# Mutating a nanobody against an SDR family oxidoreductase

The surface this nanobody covers is a patchwork of loops and helices, with exposed aromatic rings set among acidic side chains and arginines. It belongs to an SDR family oxidoreductase from Pseudomonadota.

Target sequence: MSGRLSGKVALVTGAASGIGAATAALFAEHGATVIGLDRNAPAAADARLALVQGDITDGASVQALVADVLARHGRVDVLVNNAGADVFSDPLQLDDADWQRCLDLNLKGAWNLCKAVLPAMVAAGAGSIVNIASVHGHKIIPHAFPYPVAKHGLIGLTKALGIEYAARGIRVNSISPGLILVPRIEAWFAREPDARERQTALLPPGRIGTPQEVAYTALFLASDEARFINATDILIDGGRSQLYHE

Starting nanobody: ELQLVESGGGLVQAGGSLTVSCAASGFTSGIFRVGWSRQAPGKERELVAAIDILYGPSYADTVKGRFTISRDNAKNTLYLQMNSLKPEDTAMYYCAAEKGGGEDKDDYGFDYWGQGTQVTVSG

Computed backbone of the complex, before any changes:
Amino acid sequence: MSGRLSGKVALVTGAASGIGAATAALFAEHGATVIGLDRNAPAAADARLALVQGDITDGASVQALVADVLARHGRVDVLVNNAGADVFSDPLQLDDADWQRCLDLNLKGAWNLCKAVLPAMVAAGAGSIVNIASVHGHKIIPHAFPYPVAKHGLIGLTKALGIEYAARGIRVNSISPGLILVPRIEAWFAREPDARERQTALLPPGRIGTPQEVAYTALFLASDEARFINATDILIDGGRSQLYHE
Amino acid sequence: ELQLVESGGGLVQAGGSLTVSCAASGFTSGIFRVGWSRQAPGKERELVAAIDILYGPSYADTVKGRFTISRDNAKNTLYLQMNSLKPEDTAMYYCAAEKGGGEDKDDYGFDYWGQGTQVTVSG
Repeated sequence: MSGRLSGKVALVTGAASGIGAATAALFAEHGATVIGLDRNAPAAADARLALVQGDITDGASVQALVADVLARHGRVDVLVNNAGADVFSDPLQLDDADWQRCLDLNLKGAWNLCKAVLPAMVAAGAGSIVNIASVHGHKIIPHAFPYPVAKHGLIGLTKALGIEYAARGIRVNSISPGLILVPRIEAWFAREPDARERQTALLPPGRIGTPQEVAYTALFLASDEARFINATDILIDGGRSQLYHE
Repeated sequence: ELQLVESGGGLVQAGGSLTVSCAASGFTSGIFRVGWSRQAPGKERELVAAIDILYGPSYADTVKGRFTISRDNAKNTLYLQMNSLKPEDTAMYYCAAEKGGGEDKDDYGFDYWGQGTQVTVSG
């Protein structure tokens, strides 16, 4: 199974932790050269994985970062848009700055990266973009506003770009995770065992998903094995969003 | 800055009930989690109850079934209804809040704390 991304150059955002870190590590294990971008990334060096500090909401900075990747590696074959943040507020108390921050981090930042890598992918006649959306792009939990707006938008971006660039050999897909045991959730459940018990009981498999399980779906979508999969979203929530009533 | 002020503490007999309140003021947007912790003399501070804005309430085993945490969004006020009180519930009760939590933050923990309100259960 190693080598599914042999010789490919992958850019992964939000790569310092959680789903992004698991994805970056798995891609490197499968033969990719991986550049990880994170606002909180200390410099890290590995034969196949480099972490770079950056802000996806700064379009000019993103363009410069991708230009540097192209200068050093000659290509970007895979983009994983994973960076994002929870921004929740009462709708009537949401100020314009938090609205903009939510859309910038969870939607516009993904577009900034897509815009930066697409010219090189078009020139190569190949590429795979994987956007990490959310179950909130499908089903809504109260009090999540405006985060679900951004994640619905990201699924829309996925479909639109996937159709726009299909004839150029580029695929654009998204993954919609449910509850995933990332470091923040691990810490929460360690300190609040009642929360772990209650949330686990709501999941059809009786367990929480792992970052590695999401990473394997990203690996498949990034690989040449998925060459007829385009403009679609893969829900990874253990079936929770398919329940009629909770 | 976000400020948290507790009130409603006092002396109550074992078996009785008491509600403590926490008023939030200042910059209250972006709060993802609120809760109550307590500290008895000579003991470590312990989490009593918390509300995650998306996932709802959770409780320490020692208070499950007796305590109820709730929030009034219109008043920016957090409540802890304490029923069937025991002498072991005697403590300073602290209101706490976390801002900017979620998937892009690796840590768990409250960022803002009130000064506390004393609850004393006699008997």

Numbering runs sequentially along each chain rather than following an antibody scheme. All structures and binding effects here are computed and would need confirming by experiment. Each mutant is built on, and compared with, the best design so far: the baseline.

## D to S at position 52

For the binder carrying this CDR2 mutation, predicted association is strongly disfavored relative to the baseline. The aspartate rests against target W188. With serine, the binder cannot be placed reliably, so there are no new contacts to explain the loss. D52 stays.

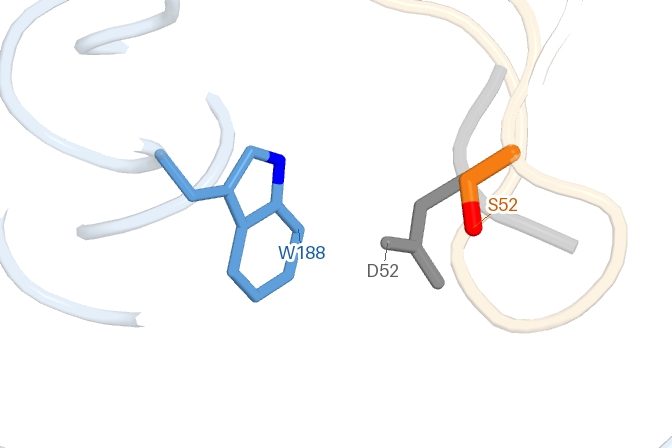
D to S at position 52 beside target W188, with the old side chain gray, the new one orange and the target's residues blue. These views use one predicted model apiece and draw its polar contacts as dashes; some don't hold up in repeat predictions, and the text doesn't count them.

## D to T at position 104

Threonine here versus the baseline: much weaker predicted binding. The CDR3 aspartate only grazes target N40, G84 and A85, and the mutant has no dependable pose. Such light contacts don't explain the drop, though the aspartate may help shape its loop. It is retained.

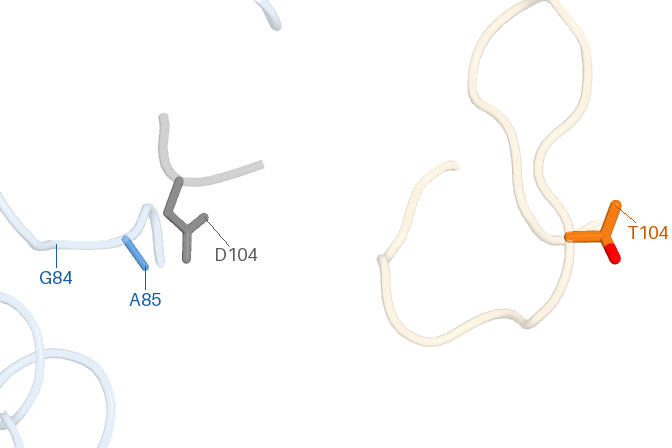
D to T at position 104, laid onto the earlier design's pose near target G84 and A85.

## F to R at position 32, D to Y at position 107

With both mutations in place, modelled binding is stronger than for the baseline. In CDR1, phenylalanine lies against target D86, V87 and F88. Arginine keeps the F88 contact and forms a salt bridge to D86, despite approaching the target's positive R184.

In CDR3, position 107 goes from brushing R184 to making a backbone hydrogen bond with it. Binder S29 also picks up target L94 and D95. Either mutation could be responsible, and both enter the baseline.

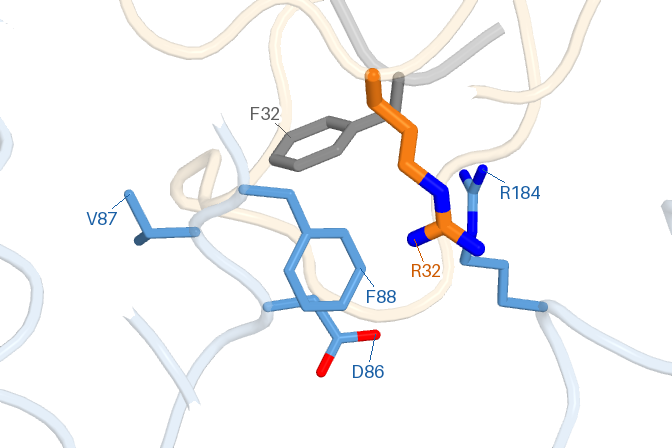
F to R at position 32 with target D86, V87, F88 and R184.

## E to Y at position 103

Predicted binding strength for this CDR3 mutant seems level with the baseline. Tyrosine gives up the salt bridge to target R39 but still leans on that residue and keeps the backbone hydrogen bond to target N40. The charge therefore looks dispensable. The baseline keeps E103.

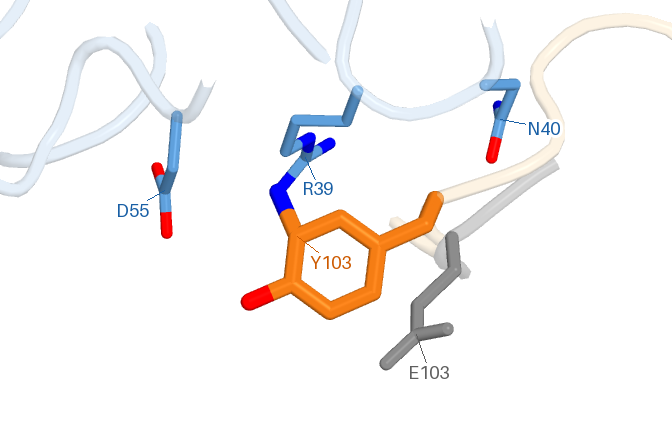
E to Y at position 103 with target R39, N40 and D55.

## K to H at position 99, D to S at position 106

For the binder carrying this CDR3 pair, computed association is disfavored relative to the baseline. Histidine trades a salt bridge with target D98 for hydrogen bonds to D98 and target R101. Serine stays against target P183 but loses the hydrogen bond to target S17. Binder E103 and K105 lose hydrogen bonds too. The cost cannot be assigned to either mutation, and neither is kept.

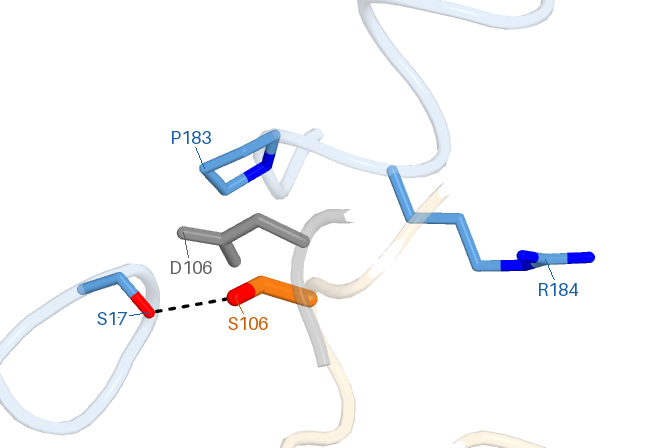
D to S at position 106 with target S17, P183 and R184.

## Y to D at position 108

Aspartate here versus the baseline: weaker predicted binding. The CDR3 tyrosine spreads across target R184, A187, W188 and R191, and hydrogen-bonds to target E192. Aspartate reaches only R191. It forms a salt bridge there, which apparently cannot replace the ring's broad contact. Y108 stays.

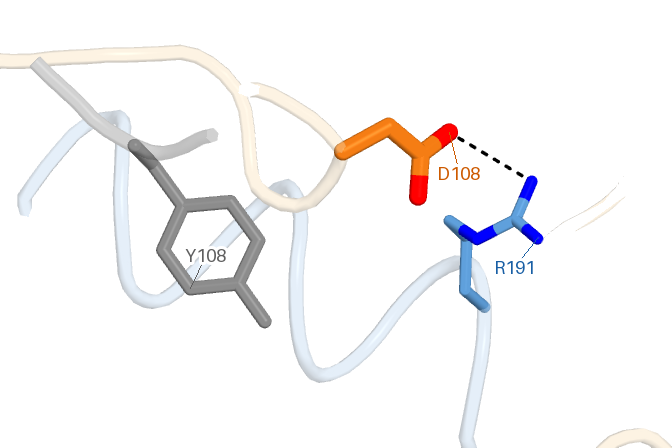
Y to D at position 108 beside target R191, with the old binder laid onto the new pose.

## K to S at position 105

With serine in place, binding is predicted to be much stronger than for the baseline. The CDR3 lysine touches target S17 and hydrogen-bonds to the backbone of target G14, whereas serine only skims target S17, N40 and R184. Elsewhere, binder Y55 regains a backbone hydrogen bond to target Q199, and binder S58 settles against target D194.

Local contacts don't explain the gain. Perhaps a long, charged side chain is costly to accommodate here, and removing it lets the whole binder sit better. This mutant becomes the baseline.

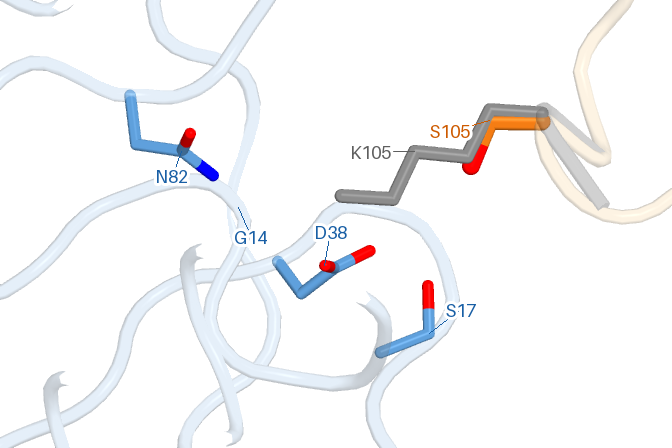
K to S at position 105 with target G14, S17, D38 and N82.

## R to N at position 33

Computed binding strength for this CDR1 mutant seems far lower than for the baseline. The arginine sits near the like charge of target R184 but forms a salt bridge with target E192. Asparagine makes no lasting contact, and binder Y55 and S58 lose the contacts they just regained. The bridge probably outweighs the repulsion, and R33 stays.

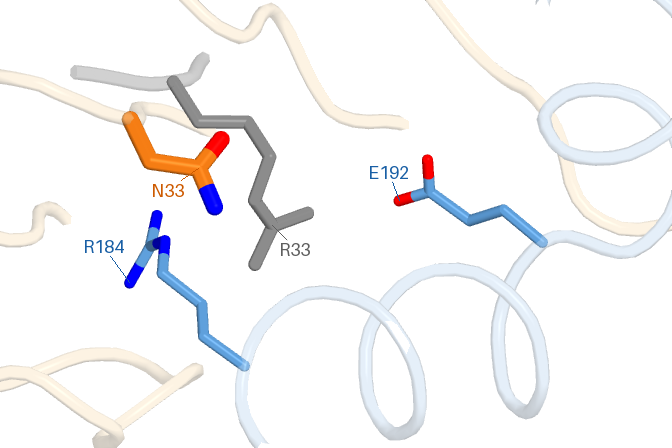
R to N at position 33 with target R184 and E192.

## G to D at position 102, Y to G at position 108

For the binder carrying both CDR3 mutations, predicted association is heavily disfavored relative to the baseline. Position 102 goes from grazing target R101 to a salt bridge with target R39. Glycine at 108 surrenders the ring's contacts and only brushes target R191. The missing ring is the likelier cause, though this pair alone cannot show that. Neither is kept.

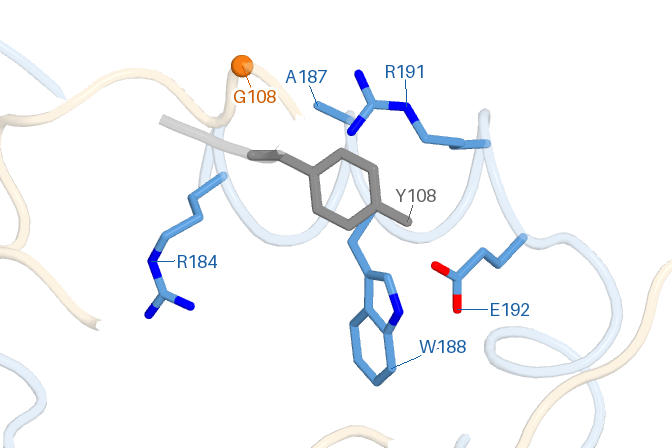
Y to G at position 108 with target R184, A187, W188, R191 and E192.

## D to Q at position 52

Glutamine here versus the baseline: weaker modelled binding. In this baseline the aspartate only lightly meets target R184 and W188. Glutamine lies more fully against W188, while the contacts of binder S29 and G30 rearrange. Since serine also fares poorly, aspartate's charge or shape may matter more than its contact area. D52 remains.

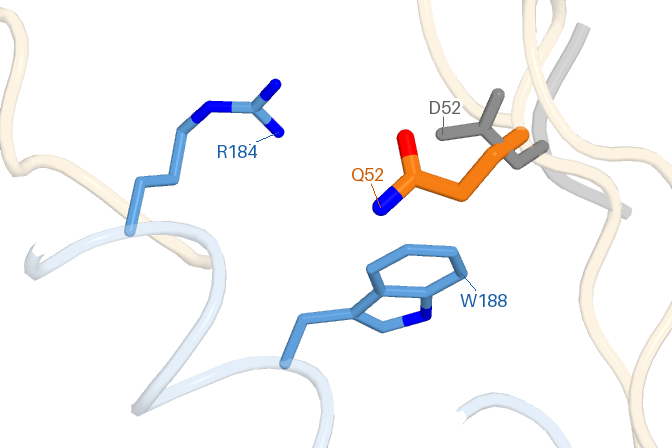
D to Q at position 52 with target R184 and W188.

## Y to G at position 108

With this glycine as the only mutation, predicted binding is much weaker than for the baseline. The tyrosine's contacts along the target helix and its hydrogen bond to target E192 give way to a faint touch on target R191. Removing the ring is thus enough for a large loss without any change at position 102. The tyrosine stays.

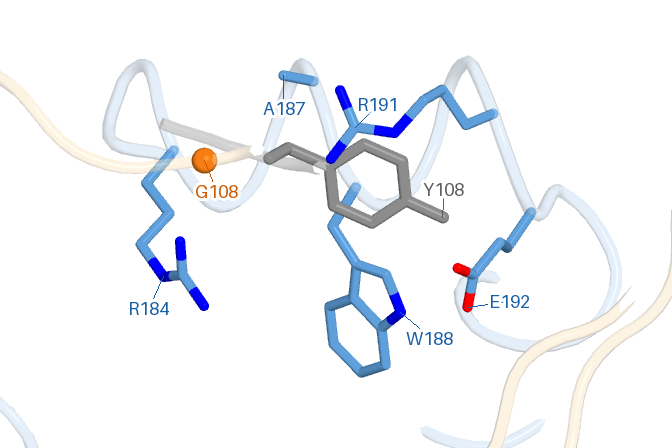
Y to G at position 108 beside target R184, A187, W188, R191 and E192.

## A to Y at position 50, Y to L at position 108

Expected binding strength for this double mutant seems far lower than for the baseline. In CDR2, position 50 goes from skimming target E192 to hydrogen-bonding with target W188. Leucine at 108 holds only target R191, and binder R33 and L47 both lose target E192. The new tyrosine may crowd this area, or leucine may be a poor substitute for a ring. Both are dropped.

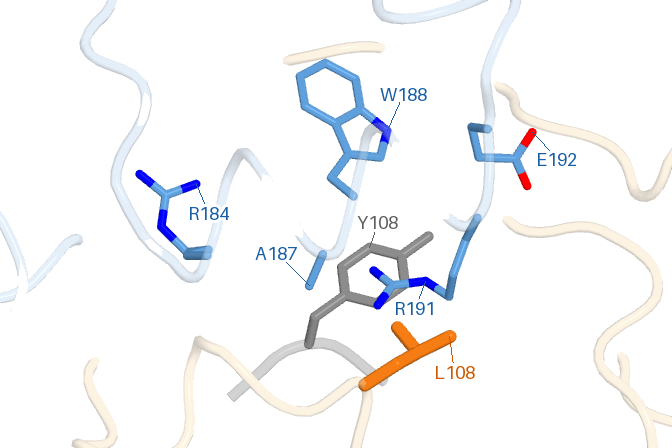
Y to L at position 108 with target R184, A187, W188, R191 and E192.

## G to I at position 30

For the binder carrying this CDR1 isoleucine, predicted association is favored over the baseline. Glycine offers a backbone hydrogen bond to target S89. Isoleucine instead nestles against target V87 and D98, while binder S29 takes over bonding to S89. The added nonpolar contact plausibly outweighs the losses, which include the salt bridge from binder K99 to target D98. I30 joins the baseline.

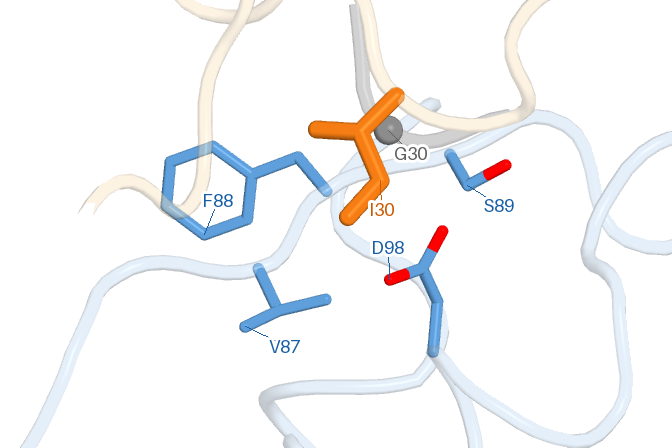
G to I at position 30 with target V87, F88, S89 and D98.

## G to I at position 101

This CDR3 isoleucine versus the baseline: weaker computed binding. Glycine uses its backbone to hydrogen-bond with target D86 and R101. Isoleucine replaces those bonds with side-chain contact to target V87, D98 and R101, and binder S29 and E103 also lose hydrogen bonds. Its bulk probably holds the backbone away from the target. G101 stays.

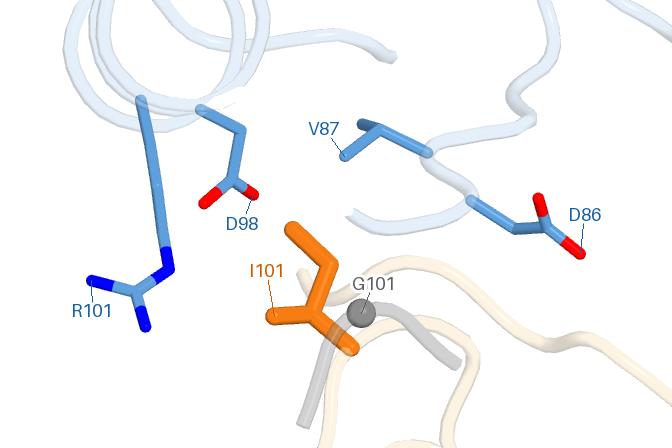
G to I at position 101 with target D86, V87, D98 and R101.

## D to P at position 106, Y to G at position 108

With this pair in place, predicted binding is much weaker than for the baseline. The mutations remove the aspartate that meets target S17 and P183, along with the tyrosine that covers the adjoining helix. No reliable pose emerges. Glycine at 108 is already very costly alone, so proline's share is unknown. Neither is kept.

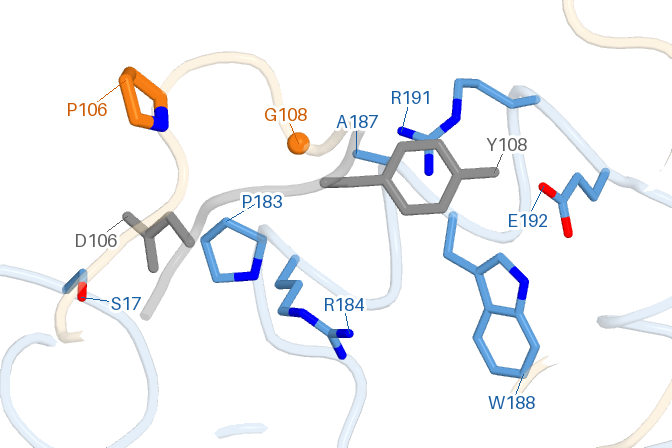
D to P at position 106 and Y to G at position 108 with target S17, P183, R184, A187, W188, R191 and E192.

## P to E at position 57

Modelled binding strength for this CDR2 mutant seems level with the baseline. Proline hardly reaches target R198, and glutamate only grazes target D194 and R198 without forming a salt bridge. The side chain appears peripheral, and P57 stays.

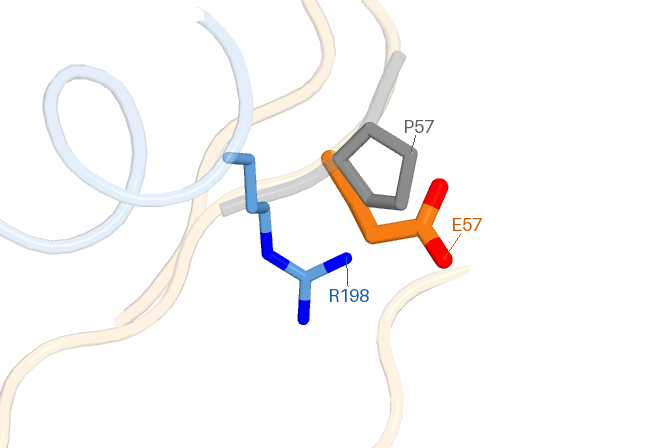
P to E at position 57 beside target R198.

## The resulting nanobody

The best design overall carries G to I at position 30, F to R at position 32, K to S at position 105 and D to Y at position 107. Its interface is confidently modelled, and it is predicted to bind much more strongly than the start.

Final sequence: ELQLVESGGGLVQAGGSLTVSCAASGFTSIIRRVGWSRQAPGKERELVAAIDILYGPSYADTVKGRFTISRDNAKNTLYLQMNSLKPEDTAMYYCAAEKGGGEDSDYYGFDYWGQGTQVTVSG

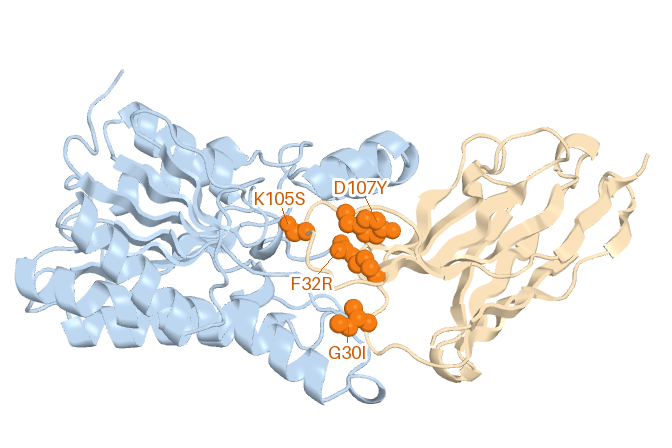
The final complex, with the target pale blue, the binder pale orange and the side chains that differ from the start as orange spheres.

## What this target wants from a binder

The predictions favor tyrosine at binder position 108, spread across the helix around target W188, and arginine at 33 to pair with target E192. Along the target loop from D86 to S89, they favor a nonpolar side chain at 30 and glycine at 101 for close backbone bonding. Arginine at 32 and tyrosine at 107 are supported only as a pair. Binder I53, L54 and Y55 supply further nonpolar contact, though no mutant tests them.

Serine is preferred to lysine at 105, and aspartate to the replacements tried at 52 and 104, despite modest contacts. Positions 57 and 103 each tolerate the one substitution tried. The predictions argue against removing the ring at 108, losing the salt bridge at 33, adding bulk at 101, or giving up the charges at 99 and 106 together.